The target was the TIGR02391 family protein from Halobacteroides halobius.

Target sequence: MQFREDHFQELIGEWTLVPELLFHQSITEEAWPSMKIGKYDNAVFEAFKLVEIRVREIGNFPQDKIGVALIREAFNVDSGPLQNFDLPKAEQEAISHFFSGAIGLYKNPHSHRKVELEFKEAFEMVLIASHLLSKLDSIEERISEKIYNMLRL

Starting minibinder: MEAEEIFELVLDALKKELLPPEDAEDFPERYFRIIMKALRKILKKAKKKGDEESDEIVKRIYAVYPYFEKEVREYEEENQ

This is the structural model for those sequences.
Amino acid sequence: MQFREDHFQELIGEWTLVPELLFHQSITEEAWPSMKIGKYDNAVFEAFKLVEIRVREIGNFPQDKIGVALIREAFNVDSGPLQNFDLPKAEQEAISHFFSGAIGLYKNPHSHRKVELEFKEAFEMVLIASHLLSKLDSIEERISEKIYNMLRL
Amino acid sequence: MEAEEIFELVLDALKKELLPPEDAEDFPERYFRIIMKALRKILKKAKKKGDEESDEIVKRIYAVYPYFEKEVREYEEENQ
Repeated sequence: MQFREDHFQELIGEWTLVPELLFHQSITEEAWPSMKIGKYDNAVFEAFKLVEIRVREIGNFPQDKIGVALIREAFNVDSGPLQNFDLPKAEQEAISHFFSGAIGLYKNPHSHRKVELEFKEAFEMVLIASHLLSKLDSIEERISEKIYNMLRL
Repeated sequence: MEAEEIFELVLDALKKELLPPEDAEDFPERYFRIIMKALRKILKKAKKKGDEESDEIVKRIYAVYPYFEKEVREYEEENQ
């Protein structure tokens, strides 16, 4: 084994993850470009807009169903199409509150009161949106898997 | 097994798996659309995979899908 310039750069690439490689692909494509050019408010807005759009898509909601009202209906503990009714009621309420709180706090630019976001805070918010998108992918997969399993019986 | 029998078995199982434990009786029209979307995705994947299990899944999807379409169509006619 010997260090060559190209081998050294391969090792560095494998061990030094760029932050954008840690995000959900939608965030990397749609929100991260704004982060890179310092448009932090726009990046956060776009990130949580993606969350809202995915909720609407998975639950087959109309385009005019938006915001916290959309989330509360999507995760409703009595009938929400994105809810996991196998879980204890408290956990069902927790996921509904988590998504509702995130959308309510971070999707609306006016909640930032014209104070400019700094990179660190915007990164944290975008990472939260990224995590929510990953949860939504898991929810969609769970629904599909249940349907698939019923087709096998 | 007949297509209608397969549809009834799948629908009954999905009500149990996708709705709350208590019997909410109203199976909203949006659930049929969610199921149909999932069936189309499963169909595409099963056709690509092509093994014996996947071929059976394809057959069952073709058997039940028209019944879901019928439910959505009837709902739309009632609510025009």

All structures and binding effects described here were predicted from computer models, not measured.

## Variant 1: positions 22 and 61

Bearing E to R at position 22 and I to M at position 61, the binder was predicted to bind far less strongly than the reference, initially the starting design. Loop residue E22 had only grazed the target's K89, while I61 in helix 3 had rested against target L151. The variant could not be placed reliably, and neither edit could be blamed individually.

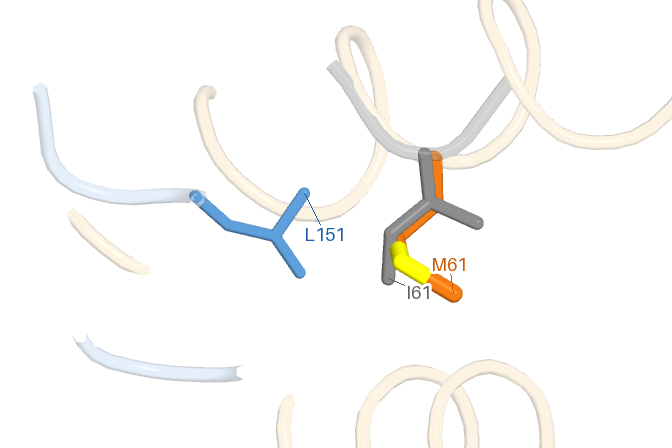
I to M at position 61 beside target L151, with the old side chain gray, the new one orange and target residues blue. Only one of the repeated predictions is pictured each time, with dashes for its possible hydrogen bonds; only those that persist from model to model count as bonds in the text.

## Variant 2: positions 14 and 53

With L to F at position 14 and E to D at position 53 applied, predicted binding was roughly maintained. In helix 1, F14 kept target I147 and traded M150 for I143. In helix 3, the shorter D53 lost E53's hydrogen bond to target Y148 and salt bridge to R152. Either those links mattered little or the edits offset each other.

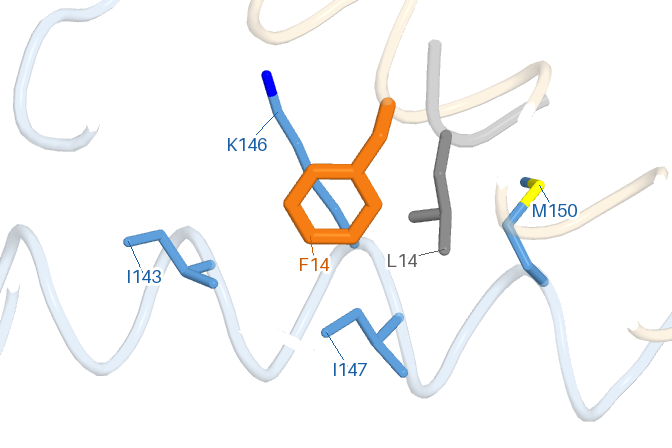
L to F at position 14, with target I143, K146, I147 and M150.

## Variant 3: position 57

When introduced into this binder, I to M at position 57 had little effect on predicted binding. The helix 3 side chain still lay against target Y148 and L151, though no longer R152. Flexible methionine apparently served this hydrophobic patch about as well as isoleucine.

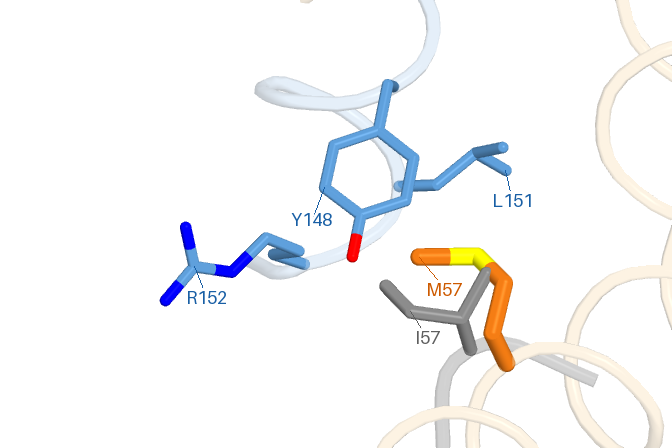
I to M at position 57, with target Y148, L151 and R152.

## Variant 4: positions 20 and 57

In the variant with P to S at position 20 and I to F at position 57, predicted recognition was far poorer than in the reference. No dependable binding mode emerged. P20 had held its loop against target D78 and F85. Serine may have loosened that loop, or the rigid F57 ring may have crowded target Y148 and L151.

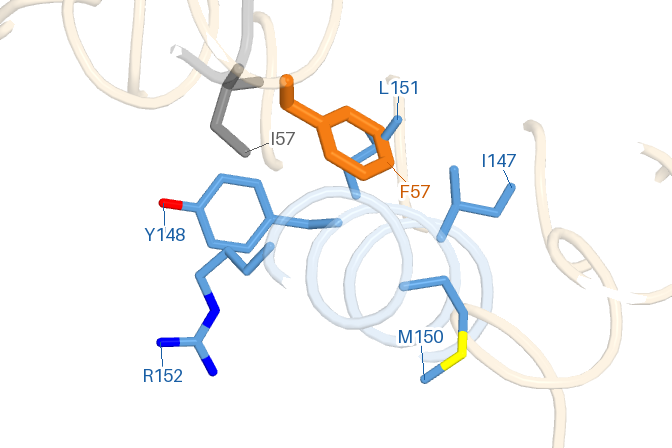
I to F at position 57, overlaid on the earlier design's pose, with target I147, Y148, M150, L151 and R152.

## Variant 5: position 17

Checked in silico, E to H at position 17 looked like a downgrade. This helix 1 residue kept its backbone hydrogen bond with target K146 and added packing against it, so the contacts did not explain the decline. Losing a negative charge near that lysine was one possible cause.

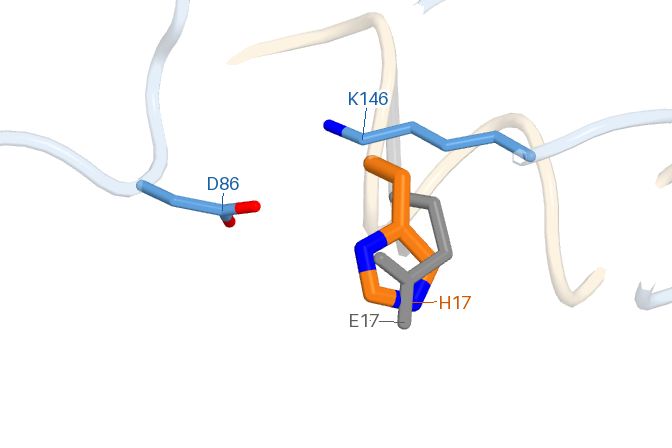
E to H at position 17, with target D86 and K146.

## Variant 6: position 35

Taken alone, I to W at position 35 gave a variant expected to bind far less tightly than the reference. I35 in helix 2 had sat against target I147, and with tryptophan the complex could not be modelled convincingly. The large ring probably did not fit.

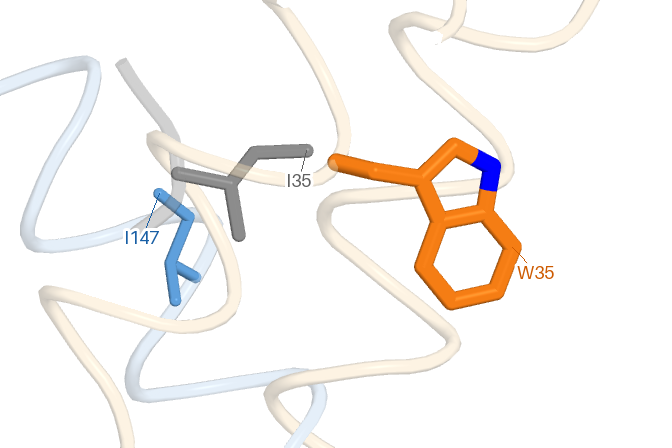
I to W at position 35, overlaid on the earlier design's pose, with target I147.

## Variant 7: positions 20 and 60

Bearing P to K at position 20 and R to Y at position 60, the binder was predicted to bind much less strongly. Its placement became uncertain. R60 in helix 3 had hydrogen-bonded to the backbone of target L151 and L153, which tyrosine would struggle to reproduce, but the loss of P20 could equally have been responsible.

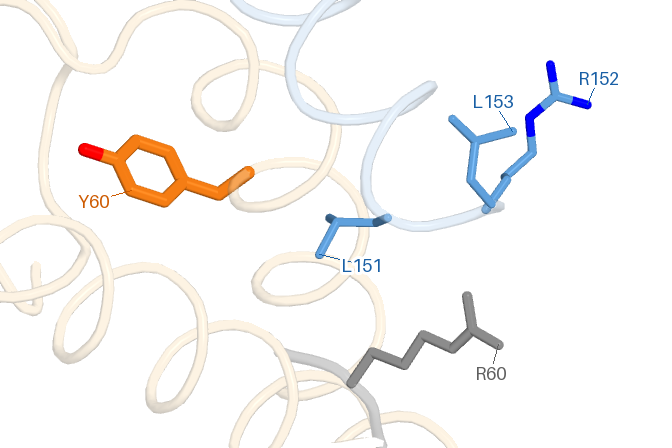
R to Y at position 60, overlaid on the earlier design's pose, with target L151, R152 and L153.

## Variant 8: positions 30 and 31

With R to L at position 30 and Y to N at position 31 applied, predicted binding was sharply reduced. In helix 2, R30 had touched target F61 and paired with E73, while Y31 had covered target P81 and hydrogen-bonded to the S79 backbone. No trustworthy arrangement remained, perhaps because leucine lacked polar groups or asparagine lacked reach.

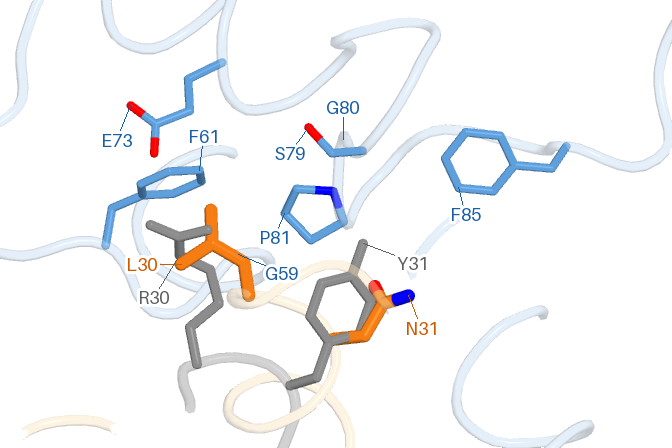
R to L at position 30 and Y to N at position 31, with target G59, F61, E73, S79, G80, P81 and F85.

## Variant 9: positions 37 and 57

When introduced together, K to R at position 37 and I to M at position 57 improved predicted binding, and this variant became the reference. K37 in helix 2 had hydrogen-bonded to the backbone of target E57. R37 instead formed salt bridges with target E57 and E140, despite the nearby positive R54. M57 kept isoleucine's partners and had been neutral alone, so the gain probably came from arginine's broad charged group spanning both acids.

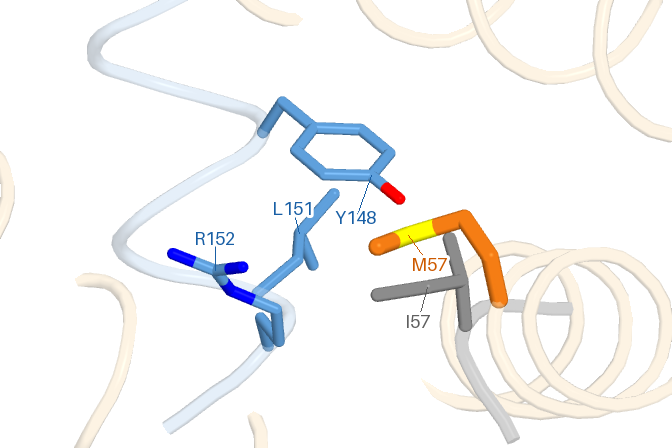
I to M at position 57, with target Y148, L151 and R152.

## Variant 10: position 78

In the variant with E to A at position 78, predicted recognition about equalled that of the reference. Neither side chain engaged the target consistently from this site in helix 3.

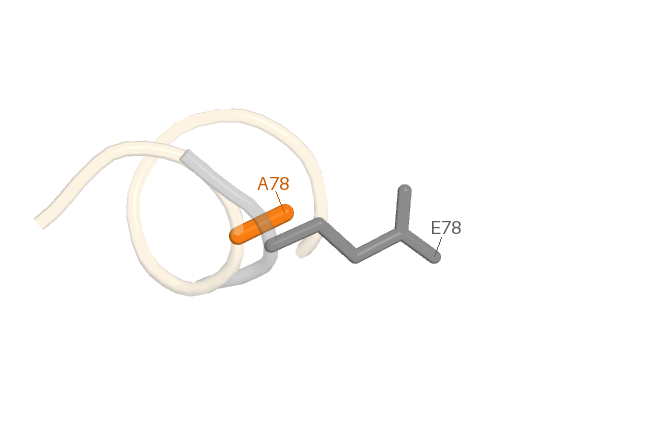
E to A at position 78, with no target residue close enough to draw.

## Variant 11: positions 17, 38 and 41

Checked in silico, E to R at position 17, A to E at position 38 and K to R at position 41 looked like a large downgrade. R17 lost the contacts with target K146 and M150. In helix 2, E38 hydrogen-bonded to target S144, which alanine had only brushed, but brought negative charge close to E140. R41 moved its salt bridge from target E140 to E141. Repulsion at position 38 or lost contacts at 17 were plausible causes.

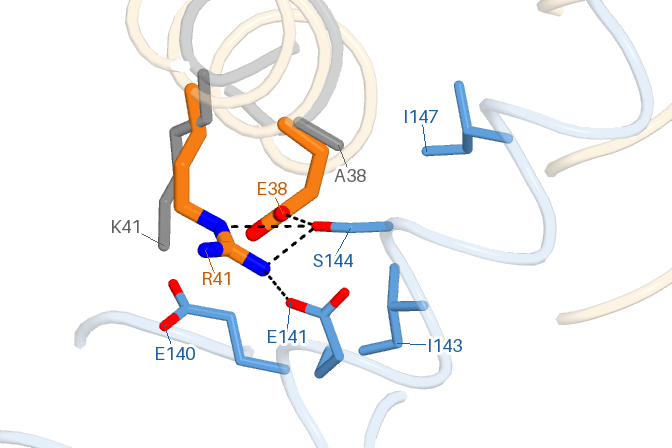
A to E at position 38 and K to R at position 41, with target E140, E141, I143, S144 and I147.

## Variant 12: position 41

Taken alone, K to R at position 41 gave a variant expected to bind about as tightly as the reference. R41 kept the salt bridge to target E140 and added links to E141 and S144, without evident benefit. This pointed to the other edits behind the previous variant's decline.

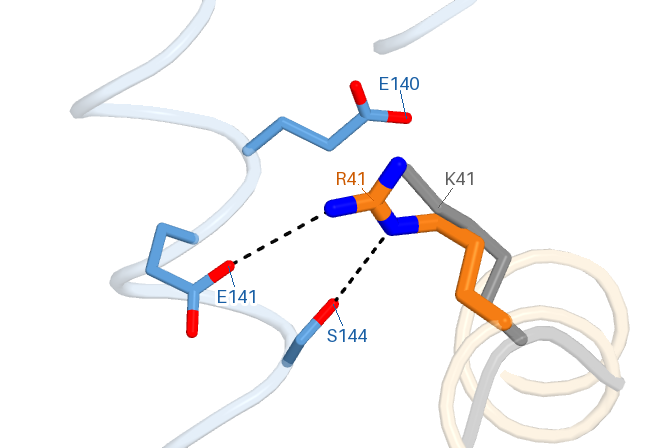
K to R at position 41, with target E140, E141 and S144.

## Variant 13: position 30

Bearing R to Q at position 30, the binder was predicted to bind more strongly, and the edit was carried forward. Q30 gave up the salt bridge to target E73, stayed against F61 and hydrogen-bonded to the G59 backbone. A shorter, neutral amide seemed to suit the edge of this target loop.

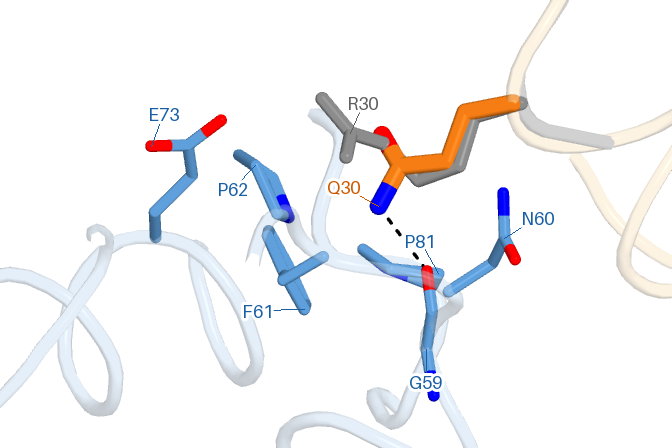
R to Q at position 30, with target G59, N60, F61, P62, E73 and P81.

## Variant 14: position 22

With E to N at position 22 applied, binding was expected to be maintained. Neither loop residue made lasting contact with the target, and the reference stood.

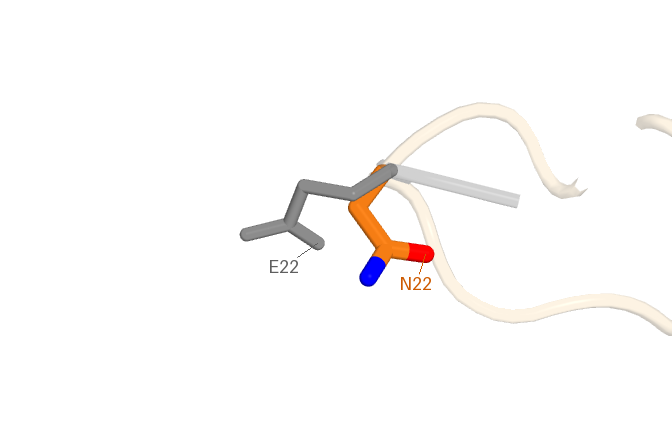
E to N at position 22, with no target residue close enough to draw.

## Variant 15: positions 13 and 42

When introduced together, A to V at position 13 and I to V at position 42 greatly impaired predicted binding. V13 in helix 1 still touched target M150. V42 in helix 2 kept target Y148 but lost I147, and binder V10 and L39 lost target L151. The shorter V42 may have left a gap, or the bulkier V13 may have shifted the helices.

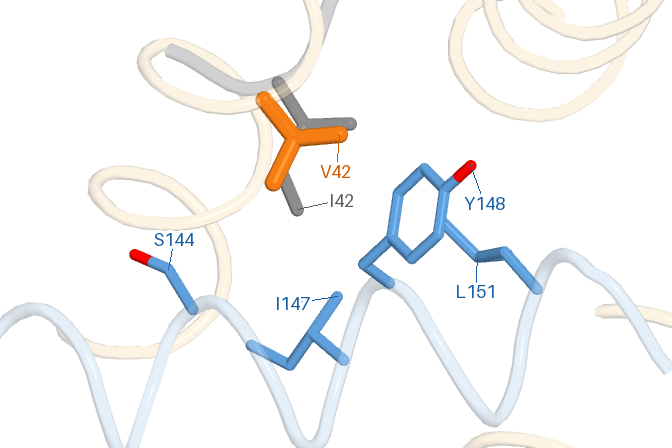
I to V at position 42, with target S144, I147, Y148 and L151.

## Variant 16: positions 30 and 60

In the variant with Q to Y at position 30 and R to Q at position 60, predicted recognition was much poorer than in the reference. The model found no credible complex. Both edits replaced residues that had hydrogen-bonded to target backbone, Q30 at G59 and R60 at L151 and L153, so either could have been costly.

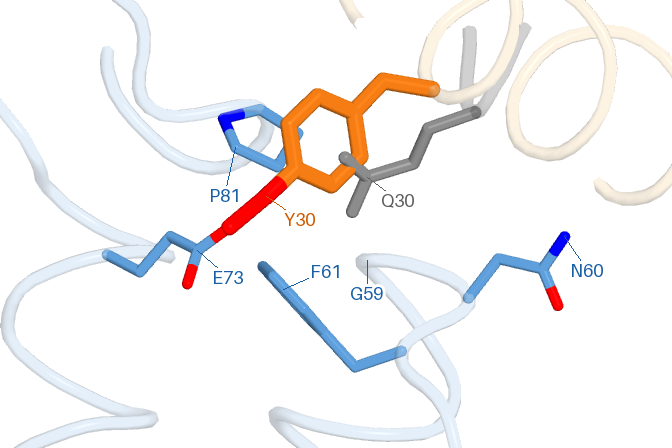
Q to Y at position 30, with target G59, N60, F61, E73 and P81.

## Variant 17: positions 14, 22 and 38

Checked in silico, L to M at position 14, E to N at position 22 and A to Q at position 38 looked like an upgrade, and all were carried forward. Q38 reached target I147 and hydrogen-bonded to E140 and S144, without the charge conflict seen with glutamate. M14 kept target I147 and exchanged M150 for K146, while binder E17 gained a salt bridge to target R142. N22 remained unengaged and had been neutral alone, leaving Q38, M14 or both as the likely contributors.

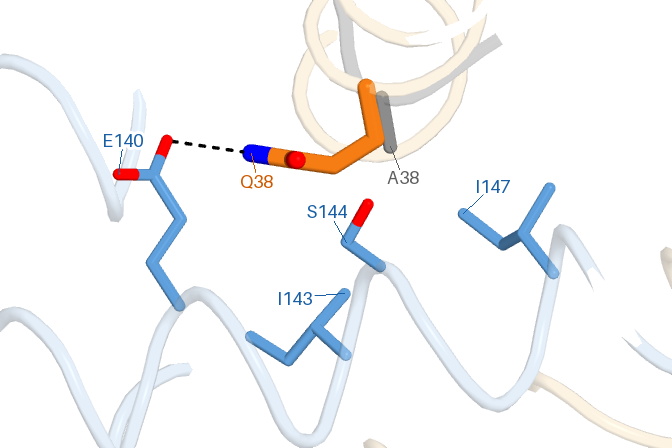
A to Q at position 38, with target E140, I143, S144 and I147.

## Variant 18: position 14

Taken alone, M to W at position 14 gave a variant expected to bind less tightly than the reference. W14 kept target I147 and swapped K146 for M150, while binder E17 lost its bridge to target R142 and binder L18 lost target I143. Since phenylalanine had seemed tolerable earlier, the larger ring may have displaced helix 1.

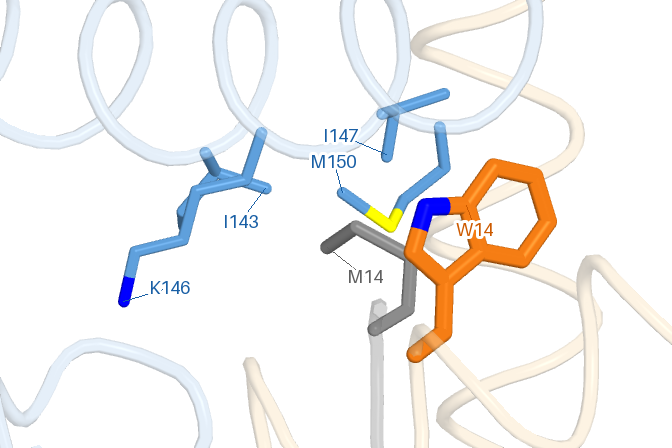
M to W at position 14, with target I143, K146, I147 and M150.

## Final design and target preferences

Variant 17 was the best overall, predicted to bind far better than the start through a confidently modelled interface. It carried M14, N22, Q30, R37, Q38 and M57.

Final sequence: MEAEEIFELVLDAMKKELLPPNDAEDFPEQYFRIIMRQLRKILKKAKKKGDEESDEMVKRIYAVYPYFEKEVREYEEENQ

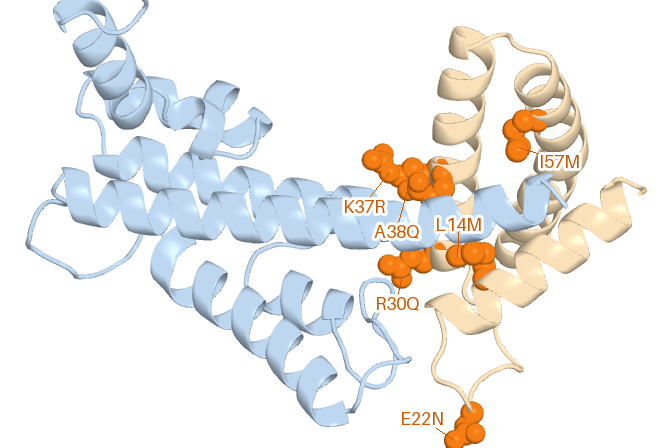
The final complex, with the target pale blue, the binder pale orange and side chains that differ from the start as orange spheres.

The predictions favored medium-sized aliphatic side chains against the target's I147, Y148 and L151, supplied by binder V10, M14, I35, L39, I42, M57 and I61. Tryptophan at binder position 14 or 35 was disfavored. Around the target's acidic E57 and E140, they favored binder R37, a positive residue at 41 and neutral Q38, whereas glutamate at 38 was suspect. Binder Q30 suited the target's G59 backbone, and E17 fared better than histidine.

The predictions also favored keeping binder P20 against target F85, Y31 against target P81 and R60 at the target's C-terminal backbone, along with A13 and I42. These were only replaced in combinations, so their individual importance remained uncertain. Extra contacts alone did not guarantee better predicted binding, and alanine at binder position 78 or asparagine at 22 made little difference.